# Design review of a minibinder against E. coli uracil-DNA glycosylase

The starting design was an 88-residue helical minibinder set against Escherichia coli uracil-DNA glycosylase, the enzyme that removes uracil from DNA. All structures and binding effects described here were computed, not measured.

Starting design: SKLDEILEFLIENGLRPLAELLRELVRGGDIAQIAFLFQEMVDYLIFEDGEDMLRVERELAERFKAATEDEGLAEHLERMLRMIRRAR

Target: ANELTWHDVLAEEKQQPYFLNTLQTVASERQSGVTIYPPQKDVFNAFRFTELGDVKVVILGQDPYHGPGQAHGLAFSVRPGIAIPPSLLNMYKELENTIPGFTRPNHGYLESWARQGVLLLNTVLTVRAGQAHSHASLGWETFTDKVISLINQHREGVVFLLWGSHAQKKGAIIDKQRHHVLKAPHPSPLSAHRGFFGCNHFVLANQWLEQRGETPIDWMPVLPAESE

Predicted structure:
């Protein structure tokens, strides 16, 4: 197991002016009354649920969902009780077609994937309510580029699922000899028929993990046990 | 109907799977899914720039404005129709 943590490898990056300016801009907008998703406490959930040393699979998203109650800091994931995103429904369809015993869940909450080592990382980590792409010009992509670079440098044998041109561009730096890089069109209803369906990525990811002696991902998403 | 016009336009422009999905969501009355579909379409069109994108998709990406999930079905459909029609 890798002893390094996100805290260890991101300490210098979190001191950089661009990062501090990004955080300040987001905080200033919230203070001025702009609704920004996800809530501040959730912005870094991808890192909280999946430590650097535990990363087995990386799935890149774009920016957070910008509707009320949707985003909670994990790409493609929505809180329990929220309508399942169409792209996630397409991911579930691919899973139904390729994983024996998988049945479509009635929720889109993917915390259980993250706790097994699936880093569900949006490349932009905040968004103004109702305004897709509104924080894409802040420093988030510089930060998430660094995150991808650090996984590339400090880990070996991680599976990267790069869906769509944006994710594939972000993943261009990944060493294909060190890591297992899988590319397909984005699961959006606009593009899924152009090769996402049939890509077999969930099966291929687990085959790679098993070949390395690692526990495969149980792709059936489960809600956490209720706690008080 | 306006829905039939939208569906026909999508089919004619290479977006039959989207047209089929939209038809089924409308028949089922699933307003929340239709709203989420529009949100994700906007996200895709803004972030993606792959060689597999259709010309109509690239033109819509240039014209699209932010949409909210609170907009009704009719408003979403009319907005999309105007954008698609102007792309042609």

Binder helix 3 made most of the interface. Its Phe36 lay among target Tyr65, Gln70, Val78 and Ala83 through Pro86, and its Glu40 hydrogen-bonded to target Tyr65 and Ser87. Further along, the helix met target His133, Ser165 and the loop around Leu190. Below, residues belong to the binder unless marked as the target's.

Trial 1. The substitutions p.Leu37Tyr, p.Tyr44His and p.Glu57Ile came together. Leu37 had touched target Pro86 and Pro189, Tyr44 had rested on target His186, Ser188, Leu190 and Ser191, and Glu57 had paired with target Arg194. The set seemed to enhance predicted affinity and became the parent, the design carried forward. Tyr37 added target Leu89, His44 hydrogen-bonded to target Gln62, and Ile57 met target Leu190. Asp43 also gained a hydrogen bond to target His66. No single substitution could be credited.

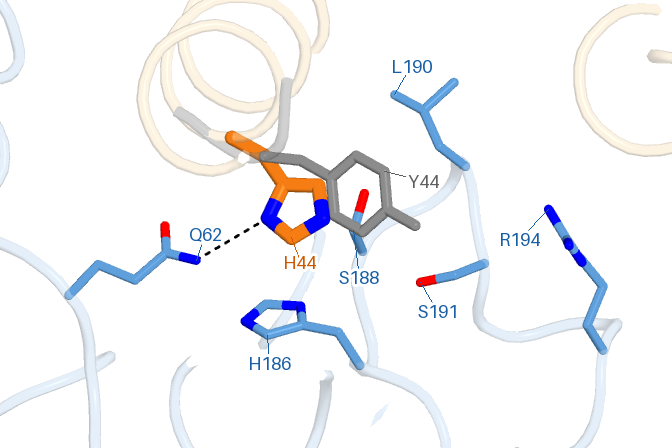
The p.Tyr44His site near target Gln62, His186 and Ser188, with the old side chain gray, the new one orange and target residues blue. Dashes in these pictures mark polar contacts in a single prediction; the text goes by what most predictions agree on, which may be fewer bonds.

Trial 2. In helix 2, p.Leu18Val shortened a side chain that had grazed target Pro189 and Leu190. Modelled affinity held, and the parent was kept. Val18 settled against target Pro189, apparently too minor a nonpolar contact to matter.

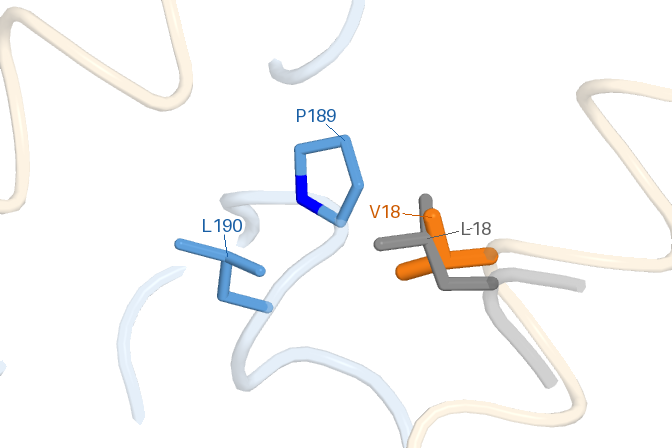
The p.Leu18Val site beside target Pro189 and Leu190.

Trial 3. This trial combined p.Leu21Glu, p.Met41Leu and p.Asp49Glu. Only Met41 had kept a steady contact, with target Leu190. The substitutions slightly enhanced predicted affinity for the target, giving a new parent. Glu21 hydrogen-bonded to target His193, Leu41 covered target Pro189 and Leu190, and Glu49 formed a salt bridge with target Arg194. The glutamates' polar contacts may have helped, though neither was tested alone.

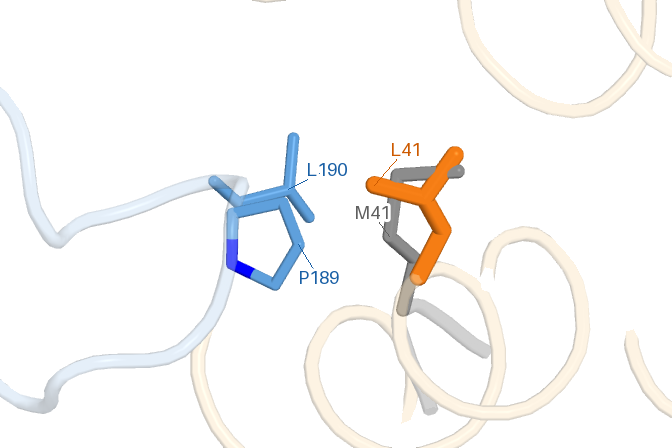
The p.Met41Leu site beside target Pro189 and Leu190.

Trial 4. With p.Phe36Met, a flexible chain replaced the ring lying between target Tyr65 and Pro86. This seemed to diminish computed affinity and was dropped. Met36 retained target Tyr65, Gln70 and Pro85 but lost target Val78, Ala83, Ile84 and Pro86, suggesting that it filled this largely nonpolar patch less well.

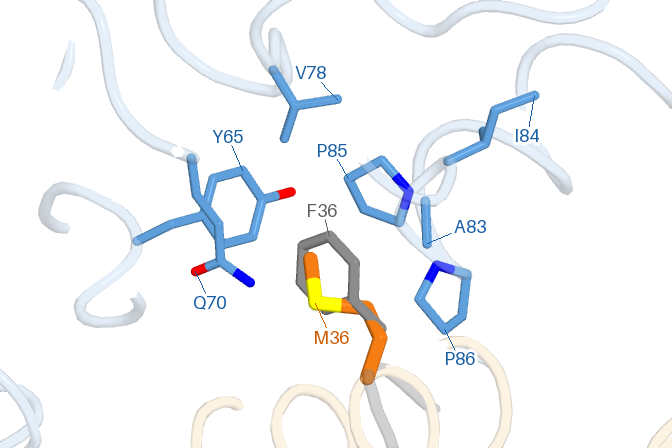
The p.Phe36Met site among target Tyr65, Gln70, Val78 and Pro85.

Trial 5. The reversion p.Tyr37Leu accompanied p.Glu48Ser and p.Glu49Trp. Tyr37 had touched target Pro86 and Pro189, while the glutamates had engaged target Ser165 and Arg194, respectively. Predicted affinity probably decreased, and the parent stayed. Leu37 kept both prolines, Ser48 had no stable partner, and Trp49 lay on target Ser188 and Leu190. Removing both carboxylates may have cost more than the tryptophan supplied.

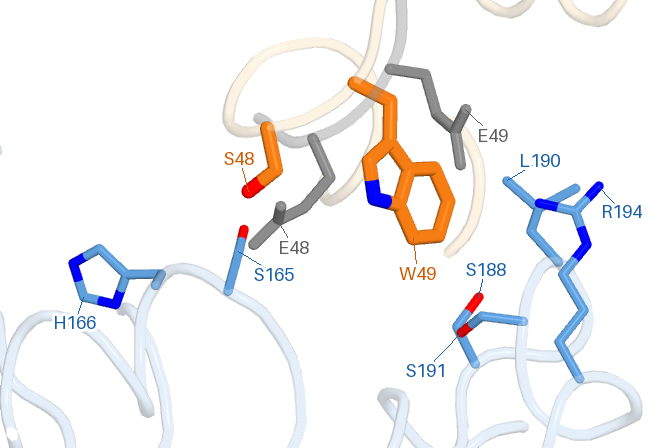
The p.Glu49Trp and p.Glu48Ser sites near target Ser165, Leu190 and Arg194.

Trial 6. Next came p.Gln33Ala, p.His44Gln and p.Ala87Arg. Gln33 had hydrogen-bonded to the backbone of target Ile84, His44 had touched target His186, Ser188 and Leu190, and Ala87 had made no lasting contact. The substitutions were about neutral for modelled affinity and were not kept. Gln44 preserved histidine's contacts and bonded to target Gln62, Ala33 only brushed target Ala83, and Arg87 stayed unengaged. The Gln33 bond appeared dispensable, or its loss was offset.

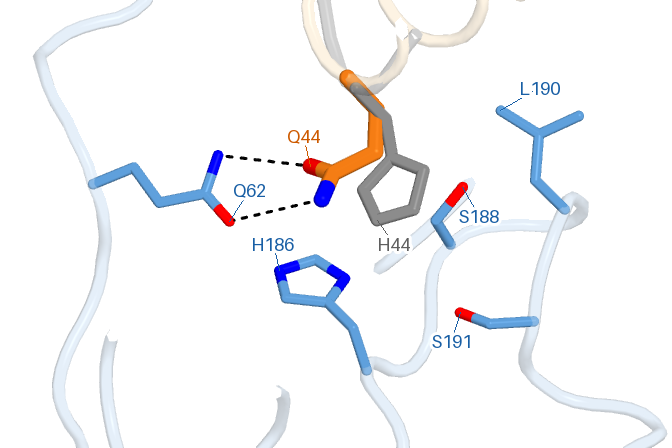
The p.His44Gln site near target Gln62, His186 and Leu190.

Trial 7. The substitution p.Phe36Tyr added a hydroxyl to the ring seated against target Tyr65, Val78 and their neighbours. It seemed to diminish predicted affinity, so phenylalanine stayed. Tyr36 hydrogen-bonded to target Gln70 and the backbone of target Ala83 but left target Tyr65 and Val78. Accommodating the hydroxyl likely displaced the ring, and the new bonds did not appear to repay the lost packing.

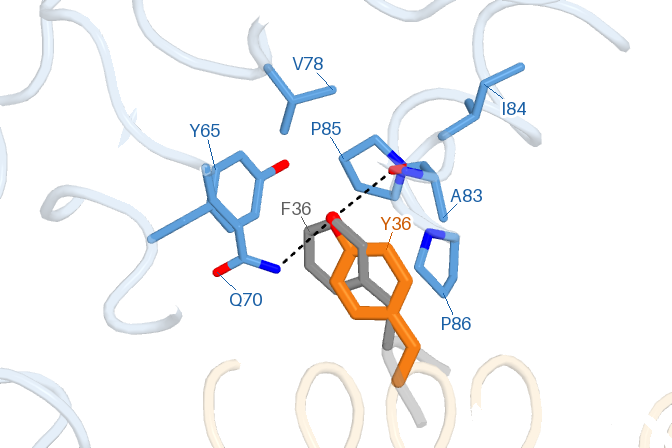
The p.Phe36Tyr site among target Tyr65, Gln70, Val78 and Ala83.

Trial 8. Here p.His44Gln joined p.Phe47Ile and p.Glu49Phe. His44 had lain along the target's Leu190 loop, Phe47 against target Gln62, His133 and His166, and Glu49 opposite target Arg194. Computed affinity held, leaving the parent in place. Gln44 again bonded to target Gln62, Ile47 lost target His166, and Phe49 leaned on target Leu190 and Arg194. New packing may have balanced the lost salt bridge.

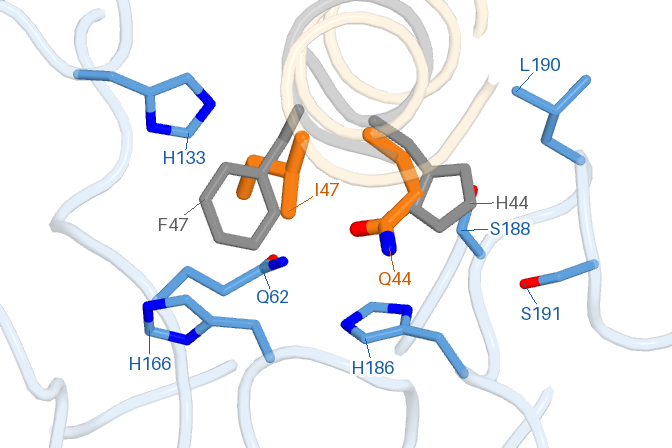
The p.His44Gln and p.Phe47Ile sites near target Gln62, His133, His166 and His186.

Trial 9. This variant carried p.Phe36Met, p.Phe47Ile and p.Met80Leu. The phenylalanines had occupied the patches around target Tyr65 and His133, respectively, and Met80 had skimmed target His66. The combination was roughly neutral for predicted affinity and was set aside. Met36 touched only target Pro85 and Pro86, Ile47 kept target Gln62 and His133, and Leu80 had no steady partner. Gln39 and His44 gained bonds to target His66 and Ser191, but the contacts did not clearly explain why Met36 was tolerated here and not in trial 4.

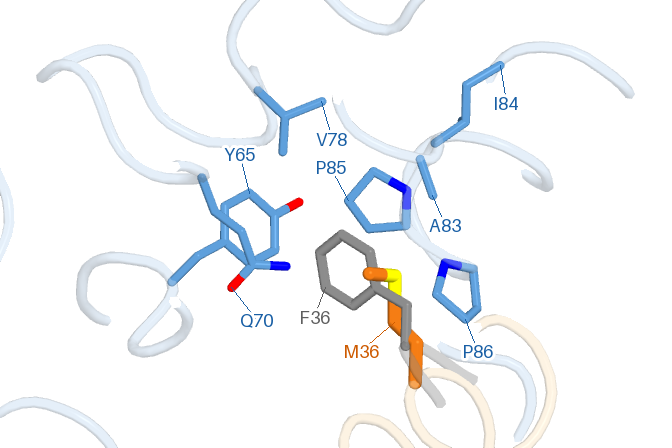
The p.Phe36Met site with target Tyr65, Pro85 and Pro86.

Trial 10. The substitutions were p.Leu41Gly, p.Ile46Tyr and p.Met80Thr. Leu41 had covered target Pro189 and Leu190, Ile46 had touched target His133, and Met80 had grazed target His66. The set seemed to diminish modelled affinity and was dropped. Tyr46 added target Ala132, but Gly41 scarcely reached target Leu190 and Thr80 made no stable contact. Glycine, which removes nonpolar surface and tends to destabilize helices, was a plausible but unisolated cause.

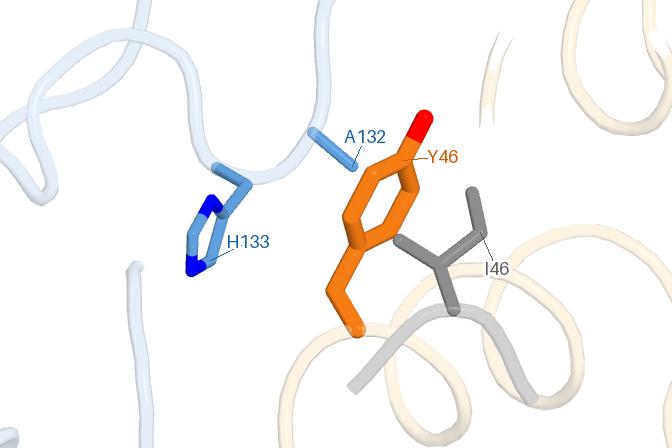
The p.Ile46Tyr site beside target Ala132 and His133.

Trial 11. The reversion p.His44Tyr enlarged the ring facing target His186, Ser188 and Leu190. Predicted affinity held, and histidine was retained. Tyr44 kept those contacts and added target Ser191. Either ring appeared to fit, suggesting that His44 alone did not account for the gain in trial 1.

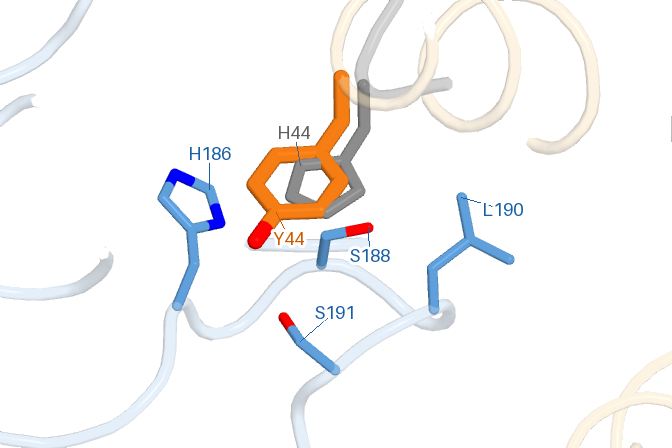
The p.His44Tyr site against target His186, Ser188, Leu190 and Ser191.

Trial 12. Helix 3 received p.Gln39His, p.His44Val and p.Ile46Gln. Gln39 had touched target His66 and bonded to target Gln70, His44 had lined the target's Leu190 loop, and Ile46 had met target His133. The substitutions sharply reduced computed affinity and were discarded. His39 bonded to target His66, while Asp43 lost its bond to that residue. Val44 reached only target Ser188, and Gln46 hardly met target His133. Thinner packing and rearranged hydrogen bonds may both have contributed.

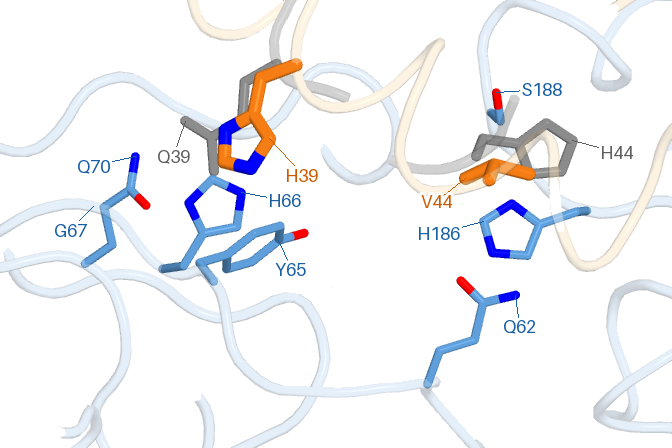
The p.His44Val and p.Gln39His sites near target His66, Gln70, His186 and Ser188.

Trial 13. The reversion p.Leu41Met altered the side chain covering target Pro189 and Leu190. It seemed to leave predicted affinity intact, and the parent stayed. Met41 reached both residues, so either sizeable nonpolar chain appeared adequate.

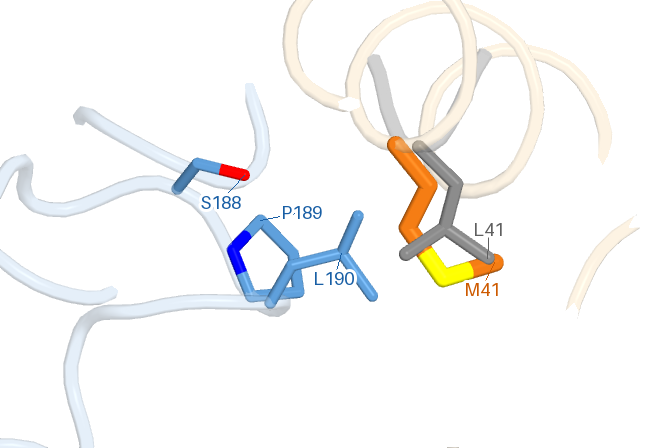
The p.Leu41Met site beside target Ser188, Pro189 and Leu190.

Trial 14. In helix 5, p.Met83Arg put a charge where methionine had touched target Ala132. Modelled affinity held, and the change was not kept. Arg83 only brushed target His66, Gly130 and Ala132, suggesting that this position contributed little.

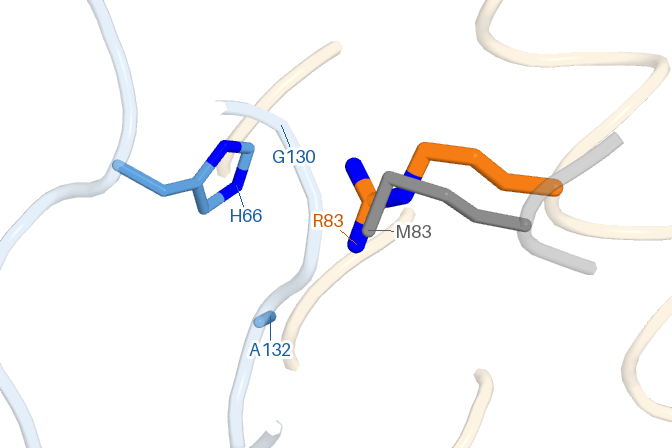
The p.Met83Arg site near target His66, Gly130 and Ala132.

Trial 15. With p.Leu45Ala, a side chain that had only skimmed target Leu190 was trimmed. The substitution enhanced predicted affinity for the target, and the variant became the parent. Ala45 made similarly faint contact, but His44 gained a hydrogen bond to target Ser191. That bond had also appeared in neutral trials 9 and 13, so it was an incomplete explanation. Small, helix-friendly alanine may have eased crowding against the target loop.

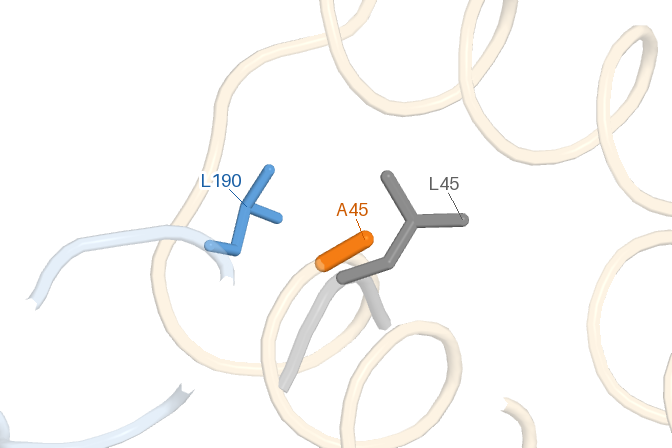
The p.Leu45Ala site beside target Leu190.

Trial 16. Aromatic residues entered through p.Leu18Trp, p.Gln39Trp and p.Asp43Phe. Leu18 had touched target Leu190, while Gln39 and Asp43 had hydrogen-bonded to target Gln70 and His66, respectively. The set seemed to diminish computed affinity greatly and was dropped. Trp18 bonded to the backbone of target Pro189, Trp39 rested on target His66, and Phe43 met target Gln62, Asp63, Ala132 and His133. Both original bonds vanished, as did the one between Glu40 and target Tyr65. The added bulk probably disrupted this polar network.

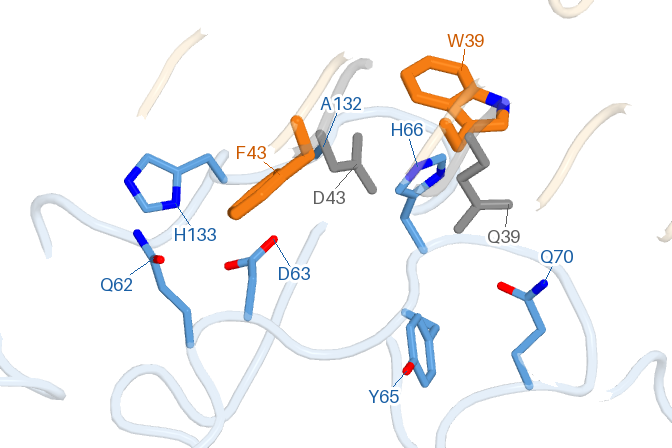
The p.Asp43Phe and p.Gln39Trp sites near target Asp63, Tyr65, His66 and Gln70.

The best design came from trial 15 and carried p.Leu21Glu, p.Leu37Tyr, p.Met41Leu, p.Tyr44His, p.Leu45Ala, p.Asp49Glu and p.Glu57Ile. Its predicted binding was far better than the starting design's, and its interface was modelled with confidence.

Final design: SKLDEILEFLIENGLRPLAEELRELVRGGDIAQIAFYFQELVDHAIFEEGEDMLRVIRELAERFKAATEDEGLAEHLERMLRMIRRAR

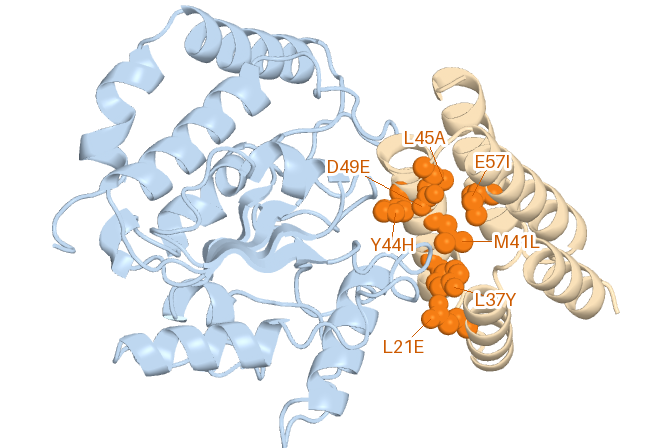
The final complex, with the target pale blue, the binder pale orange and side chains that differ from the start as orange spheres.

Overall, the predictions favored an interface carried by helix 3, with Phe36 in the patch around target Tyr65 and leucine or methionine at 41 over target Pro189 and Leu190. They preferred alanine to leucine at 45 and accepted histidine, tyrosine or, in combinations, glutamine at 44. They also favored keeping polar Gln39, Glu40 and Asp43 opposite target Tyr65, His66, Gln70 and Ser87, and, less certainly, Glu48 near target Ser165. Positions 33, 47, 49 and 83 appeared more forgiving.

The predictions disfavored tyrosine at 36, and methionine there as a lone change. Glycine at 41, valine at 44, replacements for Ile46 and aromatic residues at 18, 39 or 43 occurred only in poorer combinations, so each remained suspect without individual blame. Both of the largest predicted losses broke the hydrogen bond between Asp43 and target His66, which marked it as a contact worth preserving.